The starting design was a 115-residue nanobody against the competence protein ComEA from Gammaproteobacteria, lying across a partly helical surface of the target with both its loops and its framework. The structures and binding outcomes described here were all computed, and none was measured.

Target sequence: MIRTICLAALLTLGGMTAANDVASEPTVNINQADAATLAEALHGVGLARAEAIVRYREANGGFMTPEELANVSGIGLATVDRNQARIRVSDEE

Starting binder: EVQLVESGGGLVQAGESLRLSCAASGSTFGILTMGWYRQPPGKQREGVAAITYLGIKNYAESVKGRFAISKANAKNTVYLQMNSLRPEDTAVYYCKVSQEKAPYWGQGTQVTVSS

The two are predicted to dock like this:
């Protein structure tokens, strides 16, 4: 029962943080996700810009690199850099 | 503002190799990515390989291990070495250069792989 262990769970000591190094992080596949998902996942990208991402990839054969998002109207390199850890161009990596 | 000159396409037999090149000229400051897309007969254009200004390479799954992208920064030139070619690699290959403001596309070069 978890309530008996709550004494340890209420301790906010920094030294008790789990050092579980999991390699996977939340990401979005910019070649597959719909505009709503892109807008929610990408910081600084609202629905209008997310719709521009979808239009761009359909017209241009997708993205091979995260940096190519900067080709989309309203998205600059600073926005790409801000989201680097969140962007994937394929599901395999 | 950016002009692209593609070369190296042609007709080859399955299993053979080709090397494509694409030289960028004009207003080449701020290139983010150089790479290759292809359009197979009757299909949509698809990405093949790209290399970023930091040297990070990415490949379509279908070409990994067979194709290699490289660039000569002093020449603003990107190369695609295509080994172990298969009939399904038959396509018009397009060079693409990305700057922050716009992509630029080459005119395309035909690669035909006969069985």
């Amino acid at each position: 029962m978890i309530r008996t262990i709550c004494l340890a769970a209420l301790l906010t000591l920094g030294g008790m943080t789990a050092a579980n190094d999991v390699a996977s992080e939340p990401t979005v596949n910019i070649n597959q996700a719909d505009a709503a998902t892109l807008a929610e996942a990408l910081h600084g990208v609202g629905l209008a810009r997310a719709e521009a991402i979808v239009r761009y990839r359909e017209a241009n054969g997708g993205f091979m690199t995260p940096e190519e998002l900067a080709n989309v109207s309203g998205i600059g390199l600073a926005t790409v850099d801000r989201n680097q850890a969140r962007i994937r161009v394929s599901d395999e990596e | 503002e950016v002009q692209l000159v593609e070369s190296g396409g042609g007709l080859v037999q399955a299993g053979e190799s080709l090397r494509l090149s694409c030289a960028a000229s004009g207003s080449t400051f701020g290139i983010l990515t150089m790479g290759w897309y292809r359009q197979p007969p009757g299909k949509q254009r698809e990405g093949v390989a790209a290399i970023t200004y930091l040297g990070i390479k990415n490949y379509a799954e279908s070409v990994k291990g067979r194709f290699a992208i490289s660039k000569a920064n002093a020449k603003n030139t990107v190369y695609l070495q295509m080994n172990s070619l298969r009939p399904e690699d038959t396509a018009v290959y397009y060079c693409k250069v990305s700057q922050e403001k716009a992509p630029y596309w080459g005119q395309g070069t035909q690669v035909t792989v006969s069985s």

Residues are numbered sequentially along each chain, without an antibody numbering scheme. The binder's framework Tyr37 packed against target Gly61 and Met64 and hydrogen-bonded to Glu68, while Trp105 bonded to Asn60. From CDR1, Leu32 touched target Leu77 and Thr33 met Thr65 and Glu68. CDR2 lay over target Met64 and Thr65. In CDR3, Lys96 formed a salt bridge with target Glu68, and Ser98, Gln99 and Pro103 gathered around Asn71.

The first mutant changed Thr33 to Arg, Ala102 to Tyr and Pro103 to Leu, which likely made it a much looser binder than the parent sequence. No reliable complex emerged. Arginine might seem suited to target Glu68, but its length may have crowded the spot where threonine bonded to Thr65. The other replacements, both beside target Asn71, could also have contributed.

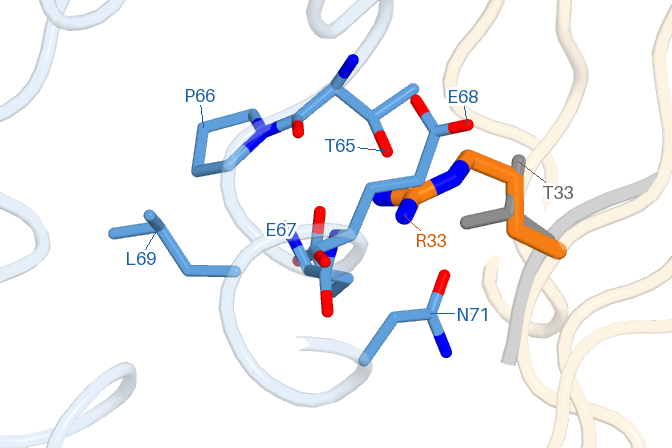
Thr33 to Arg, overlaid on the parent's pose near target Thr65, Glu67 and Glu68, with the old side chain gray, the new one orange and target residues blue. Dashes in these pictures mark polar contacts in a single prediction; some don't hold up in repeat predictions, and the text doesn't count them.

With Asn58 to Asp and Ser98 to Tyr, predicted affinity fell sharply, and the binder could not be placed with confidence. Asn58 had bonded to the backbone of target Met64, and Ser98 to Asn71. Aspartate lacks asparagine's hydrogen-bond donor and tyrosine is far bulkier than serine, so either could have spoiled a contact.

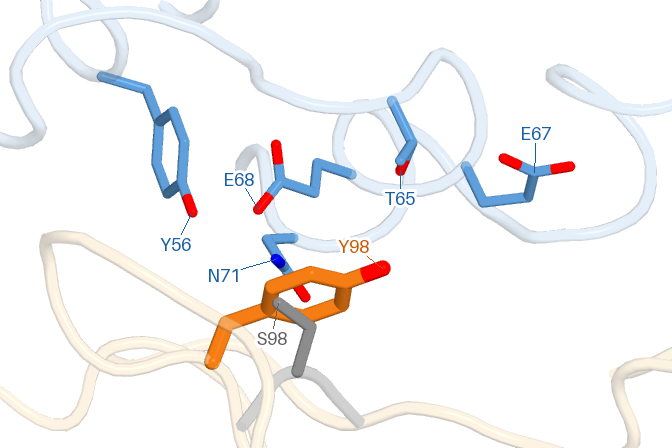
Ser98 to Tyr, with target Tyr56, Glu68 and Asn71.

Changing Leu32 to Val and Ser98 to Asp greatly lowered modelled affinity, again leaving no dependable pose. The shorter valine may have fallen short of target Leu77, while aspartate would have brought negative charge close to Glu68.

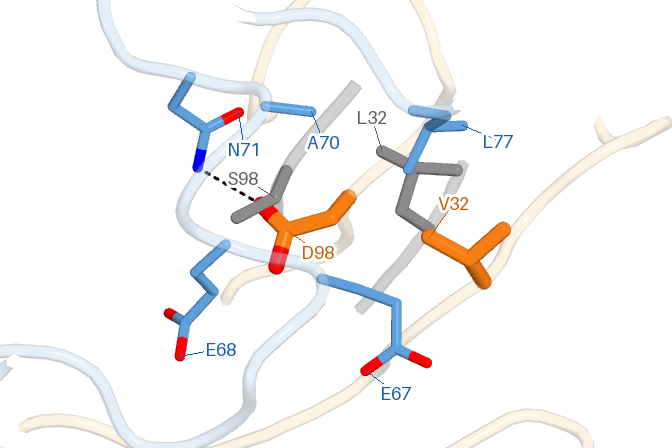
Ser98 to Asp and Leu32 to Val, with target Glu68, Asn71 and Leu77.

Tyr53 to Ile, Asn58 to Asp and Ser98 to Asp likely disfavored complex formation strongly. The pose was unresolved. Tyr53 had made no lasting contact, so suspicion fell on the acids, which replaced hydrogen-bonding residues facing an already acidic surface.

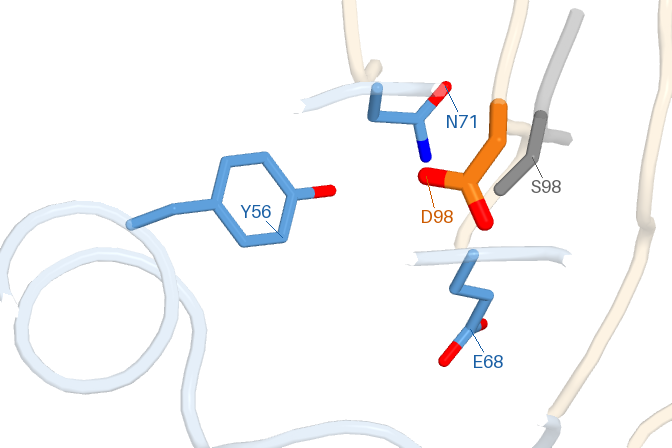
Ser98 to Asp, with target Tyr56, Glu68 and Asn71.

The mutant bearing Thr52 to Gln and Pro103 to Lys was predicted to stick far worse than the parent sequence. Compact residues resting on target Thr65 and Asn71 had become long, flexible ones. That may have disturbed the fit, but there was no trustworthy structure to show how.

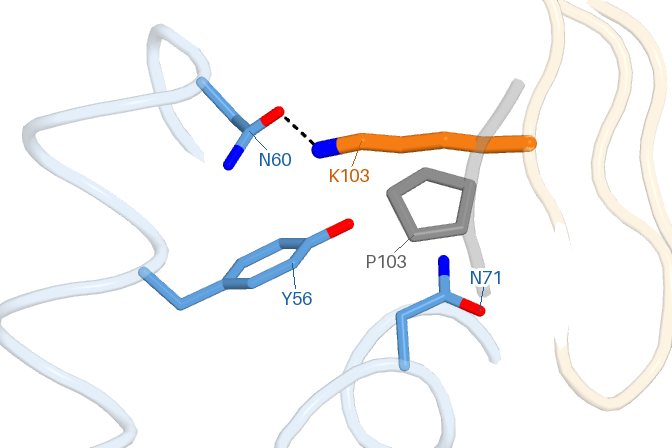
Pro103 to Lys, with target Tyr56, Asn60 and Asn71.

Thr33 to Val and Lys101 to Gln likely made a tighter binder, and this mutant became the parent sequence. Valine gave up the hydrogen bond to target Thr65 and packed against Glu67 and Glu68. Lys101 had lacked a stable contact, whereas Gln101 touched target Ser73 and bonded to the backbone of Ala70, Gly74 and Ile75. A neutral residue may have settled against that loop more easily, although the replacements were not separated.

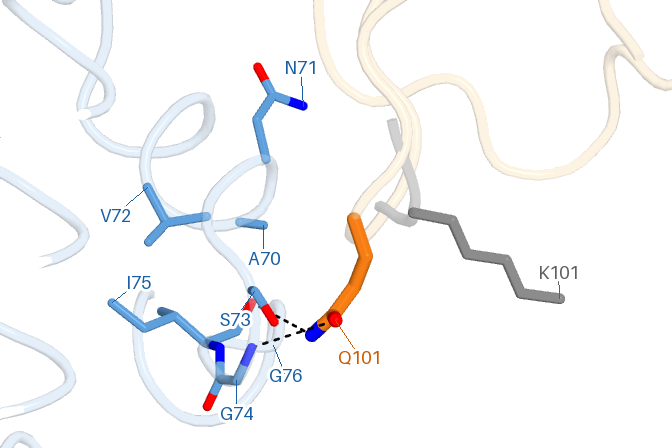
Lys101 to Gln, with the target stretch from Ala70 to Gly76.

With Thr52 to Asn, Tyr53 to Arg and Pro103 to Phe, computed affinity rose, and all three were carried forward. Proline had touched only target Asn71, but the phenyl ring also covered Tyr56 and Asn60, plausibly burying more surface. Asn52 traded packing on target Thr65 for a hydrogen bond to Glu67, and Arg53 found no regular partner. Nearby, the binder's Val33 shifted from Glu67 to Thr65, and Asn58 exchanged its bond to Met64 for packing.

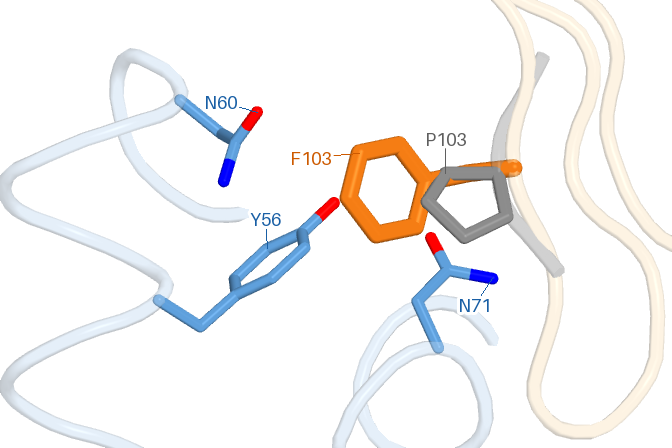
Pro103 to Phe, with target Tyr56, Asn60 and Asn71.

Changing Leu32 to Met and Val33 to Lys cut predicted affinity steeply and left no credible pose. The old side chains had packed against target Leu77, Thr65 and Glu68. As with arginine earlier, a long cation at position 33 may have been too large despite the neighboring acids, though methionine's share was unknown.

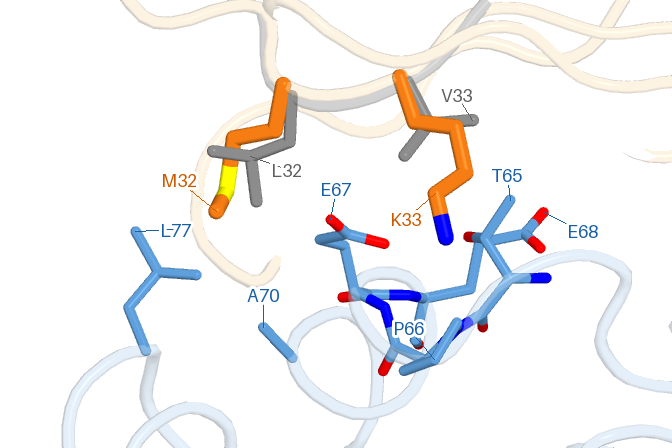
Val33 to Lys and Leu32 to Met, overlaid on the parent's pose near target Thr65, Glu68 and Leu77.

Leu54 to Tyr and Ala102 to Pro likely favored complex formation, and both entered the parent sequence. The contacts explained little: position 54 stayed clear of the target, and position 102 kept its backbone bond to Asn71. Elsewhere, the binder's Gln101 gained a bond to target Ala70, Lys96 lost one to Asn71, and Glu61 moved away from Glu92. Proline may have stiffened CDR3 in a useful shape.

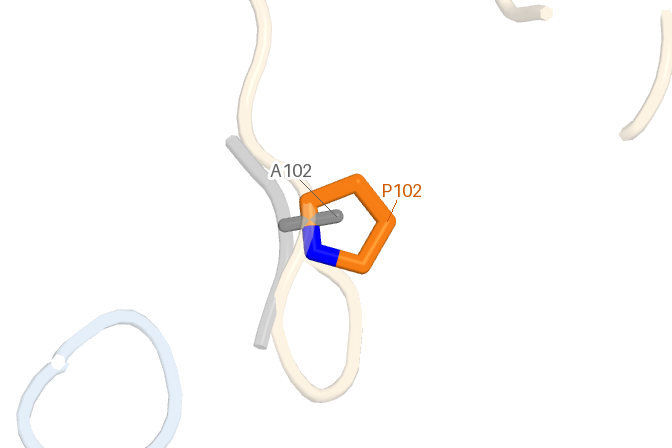
Ala102 to Pro, with no target residue near enough to be drawn.

The mutant bearing Ser98 to Asp and Phe103 to Trp was expected to stick much worse than the parent sequence. Tryptophan kept the ring's packing and added a hydrogen bond to target Asn60. Asp98 still bonded to target Asn71 but sat near the like-charged Glu68, and the binder's Gln99 and Pro102 lost their backbone bonds to Asn71. Repulsion seemed the likelier cause, though the larger ring could also have shifted the loop.

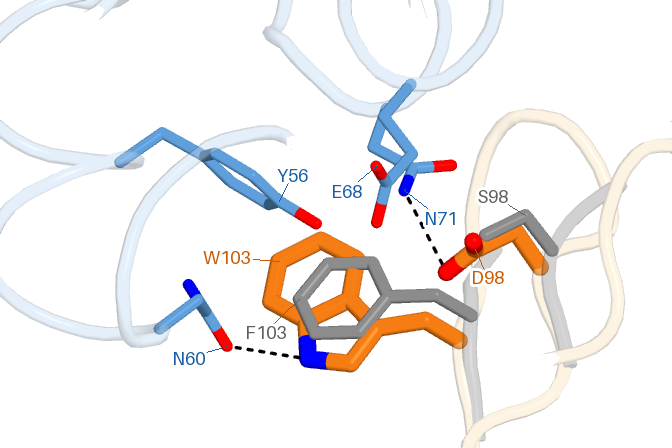
Phe103 to Trp and Ser98 to Asp, with target Tyr56, Asn60, Glu68 and Asn71.

Tyr59 to Leu and Phe103 to Asn likely made a far looser binder. Position 59 only grazed target Met64 in either form. Asn103 reached Asn71 but left Tyr56 and Asn60, and the binder's Trp105 lost its bond to Asn60, which pointed to the missing ring.

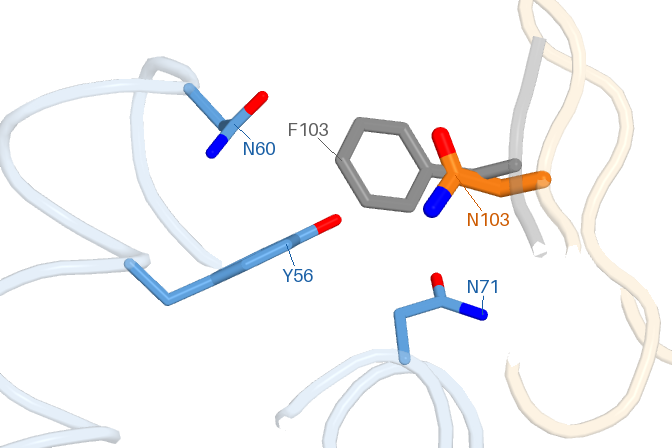
Phe103 to Asn, with target Tyr56, Asn60 and Asn71.

With Asn52 to Thr, Arg53 to Tyr and Gln101 to Gly, predicted affinity stayed about where it was, and the parent sequence was retained. Thr52 returned from target Glu67 to Thr65, and Tyr53 made no lasting contact. Glycine lost the bonds to target Val72 and Ile75 but kept main-chain bonds to Ala70 and Asn71, suggesting that the backbone mattered most here. Reverting positions 52 and 53 without evident cost also suggested that Phe103 had driven their shared gain.

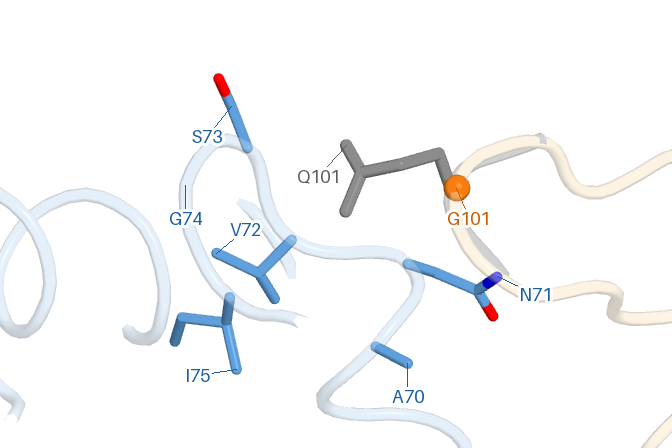
Gln101 to Gly, with the target stretch from Ala70 to Ile75.

Changing Val33 to Ala and Tyr59 to Arg kept modelled affinity roughly unchanged, and neither replacement was adopted. Alanine held on to target Thr65 but lost Glu68, while Arg59 merely brushed Met64. The binder's Arg53 gained packing on target Leu77 and a salt bridge with Asp81, perhaps offsetting the loss.

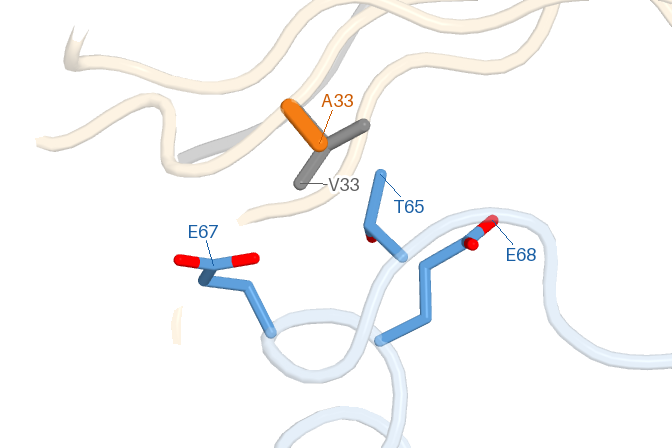
Val33 to Ala, with target Thr65, Glu67 and Glu68.

Arg53 to Lys, Asn58 to Leu and Phe103 to Asp likely disfavored complex formation heavily, and no convincing pose was found. Arg53 had been peripheral, and Asn58 had rested on target Met64. Putting a small acid where the ring had covered Tyr56 and Asn60 was the most plausible cause, though it was not isolated.

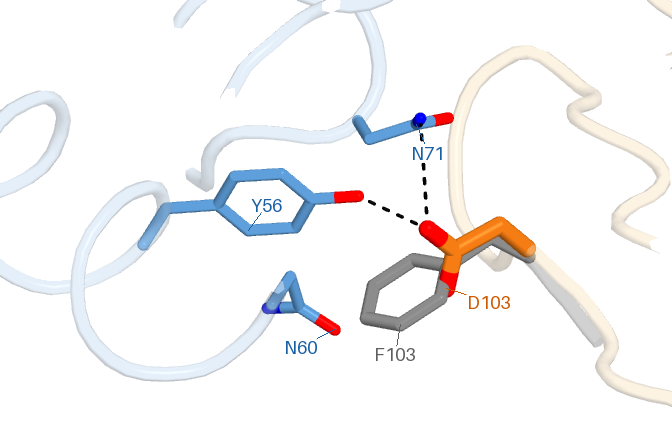
Phe103 to Asp, with target Tyr56, Asn60 and Asn71.

The mutant bearing Leu32 to Phe, Ala50 to Thr and Phe103 to Leu was predicted to stick far worse than the parent sequence. Phe32 added packing on target Glu67 and Ala70, and Thr50 stayed on Met64. However, Leu103 missed target Asn60, and the binder's Val33, Asn58 and Gln101 each lost contact with a target partner. Bulk at position 32 may have displaced the binder, or leucine may have been a poor substitute for a flat ring.

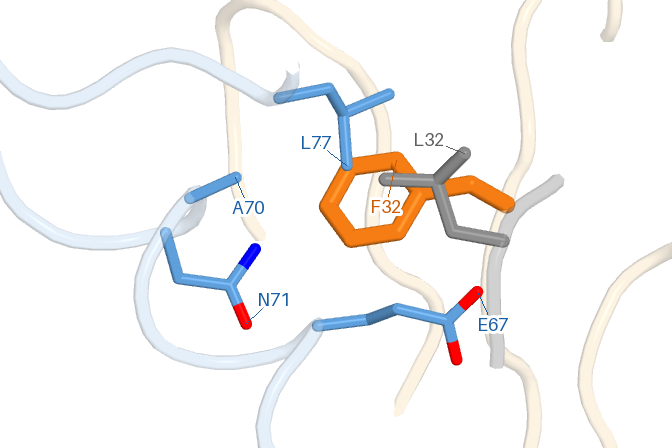
Leu32 to Phe, with target Glu67, Ala70, Asn71 and Leu77.

Arg53 to Tyr and Phe103 to Pro likely made a much looser binder. Tyr53 stayed off the target, Pro103 touched only Asn71, and the binder's Gln99, Glu100 and Gln101 gave up some of their contacts. Because Tyr53 had been tolerated earlier, losing the ring's cover of target Tyr56 and Asn60 was the probable cause.

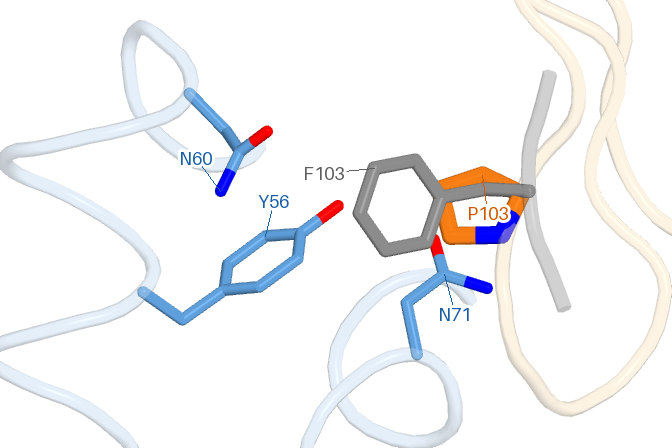
Phe103 to Pro, with target Tyr56, Asn60 and Asn71.

The best design carried Thr33 to Val, Thr52 to Asn, Tyr53 to Arg, Leu54 to Tyr, Lys101 to Gln, Ala102 to Pro and Pro103 to Phe. It was predicted to bind far better than the starting design, with a confidently modelled interface.

Final binder: EVQLVESGGGLVQAGESLRLSCAASGSTFGILVMGWYRQPPGKQREGVAAINRYGIKNYAESVKGRFAISKANAKNTVYLQMNSLRPEDTAVYYCKVSQEQPFYWGQGTQVTVSS

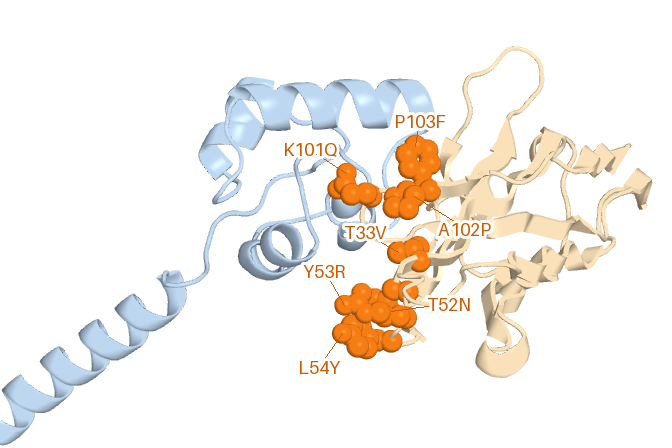
The whole final complex, with the target pale blue, the binder pale orange and the side chains that differ from the start as orange spheres.

The predictions favored phenylalanine at binder position 103, spread over target Tyr56, Asn60 and Asn71, and a CDR3 backbone bonded to Ala70 and Asn71, with Gln or Gly at 101 followed by Pro102. They favored small, neutral side chains at positions 33 and 98, beside target Glu68. The binder's Tyr37, Lys96 and Trp105 anchored target Met64, Glu68 and Asn60 but were never varied. Leu32 on target Leu77 and Asn58 on Met64 were changed only in mutants that fared poorly, while positions 52, 53 and 59 appeared more permissive. Since replacements always came in groups, the cautions remained inferences: avoid long cations at 33, acid or bulk at 98, and nonaromatic residues at 103.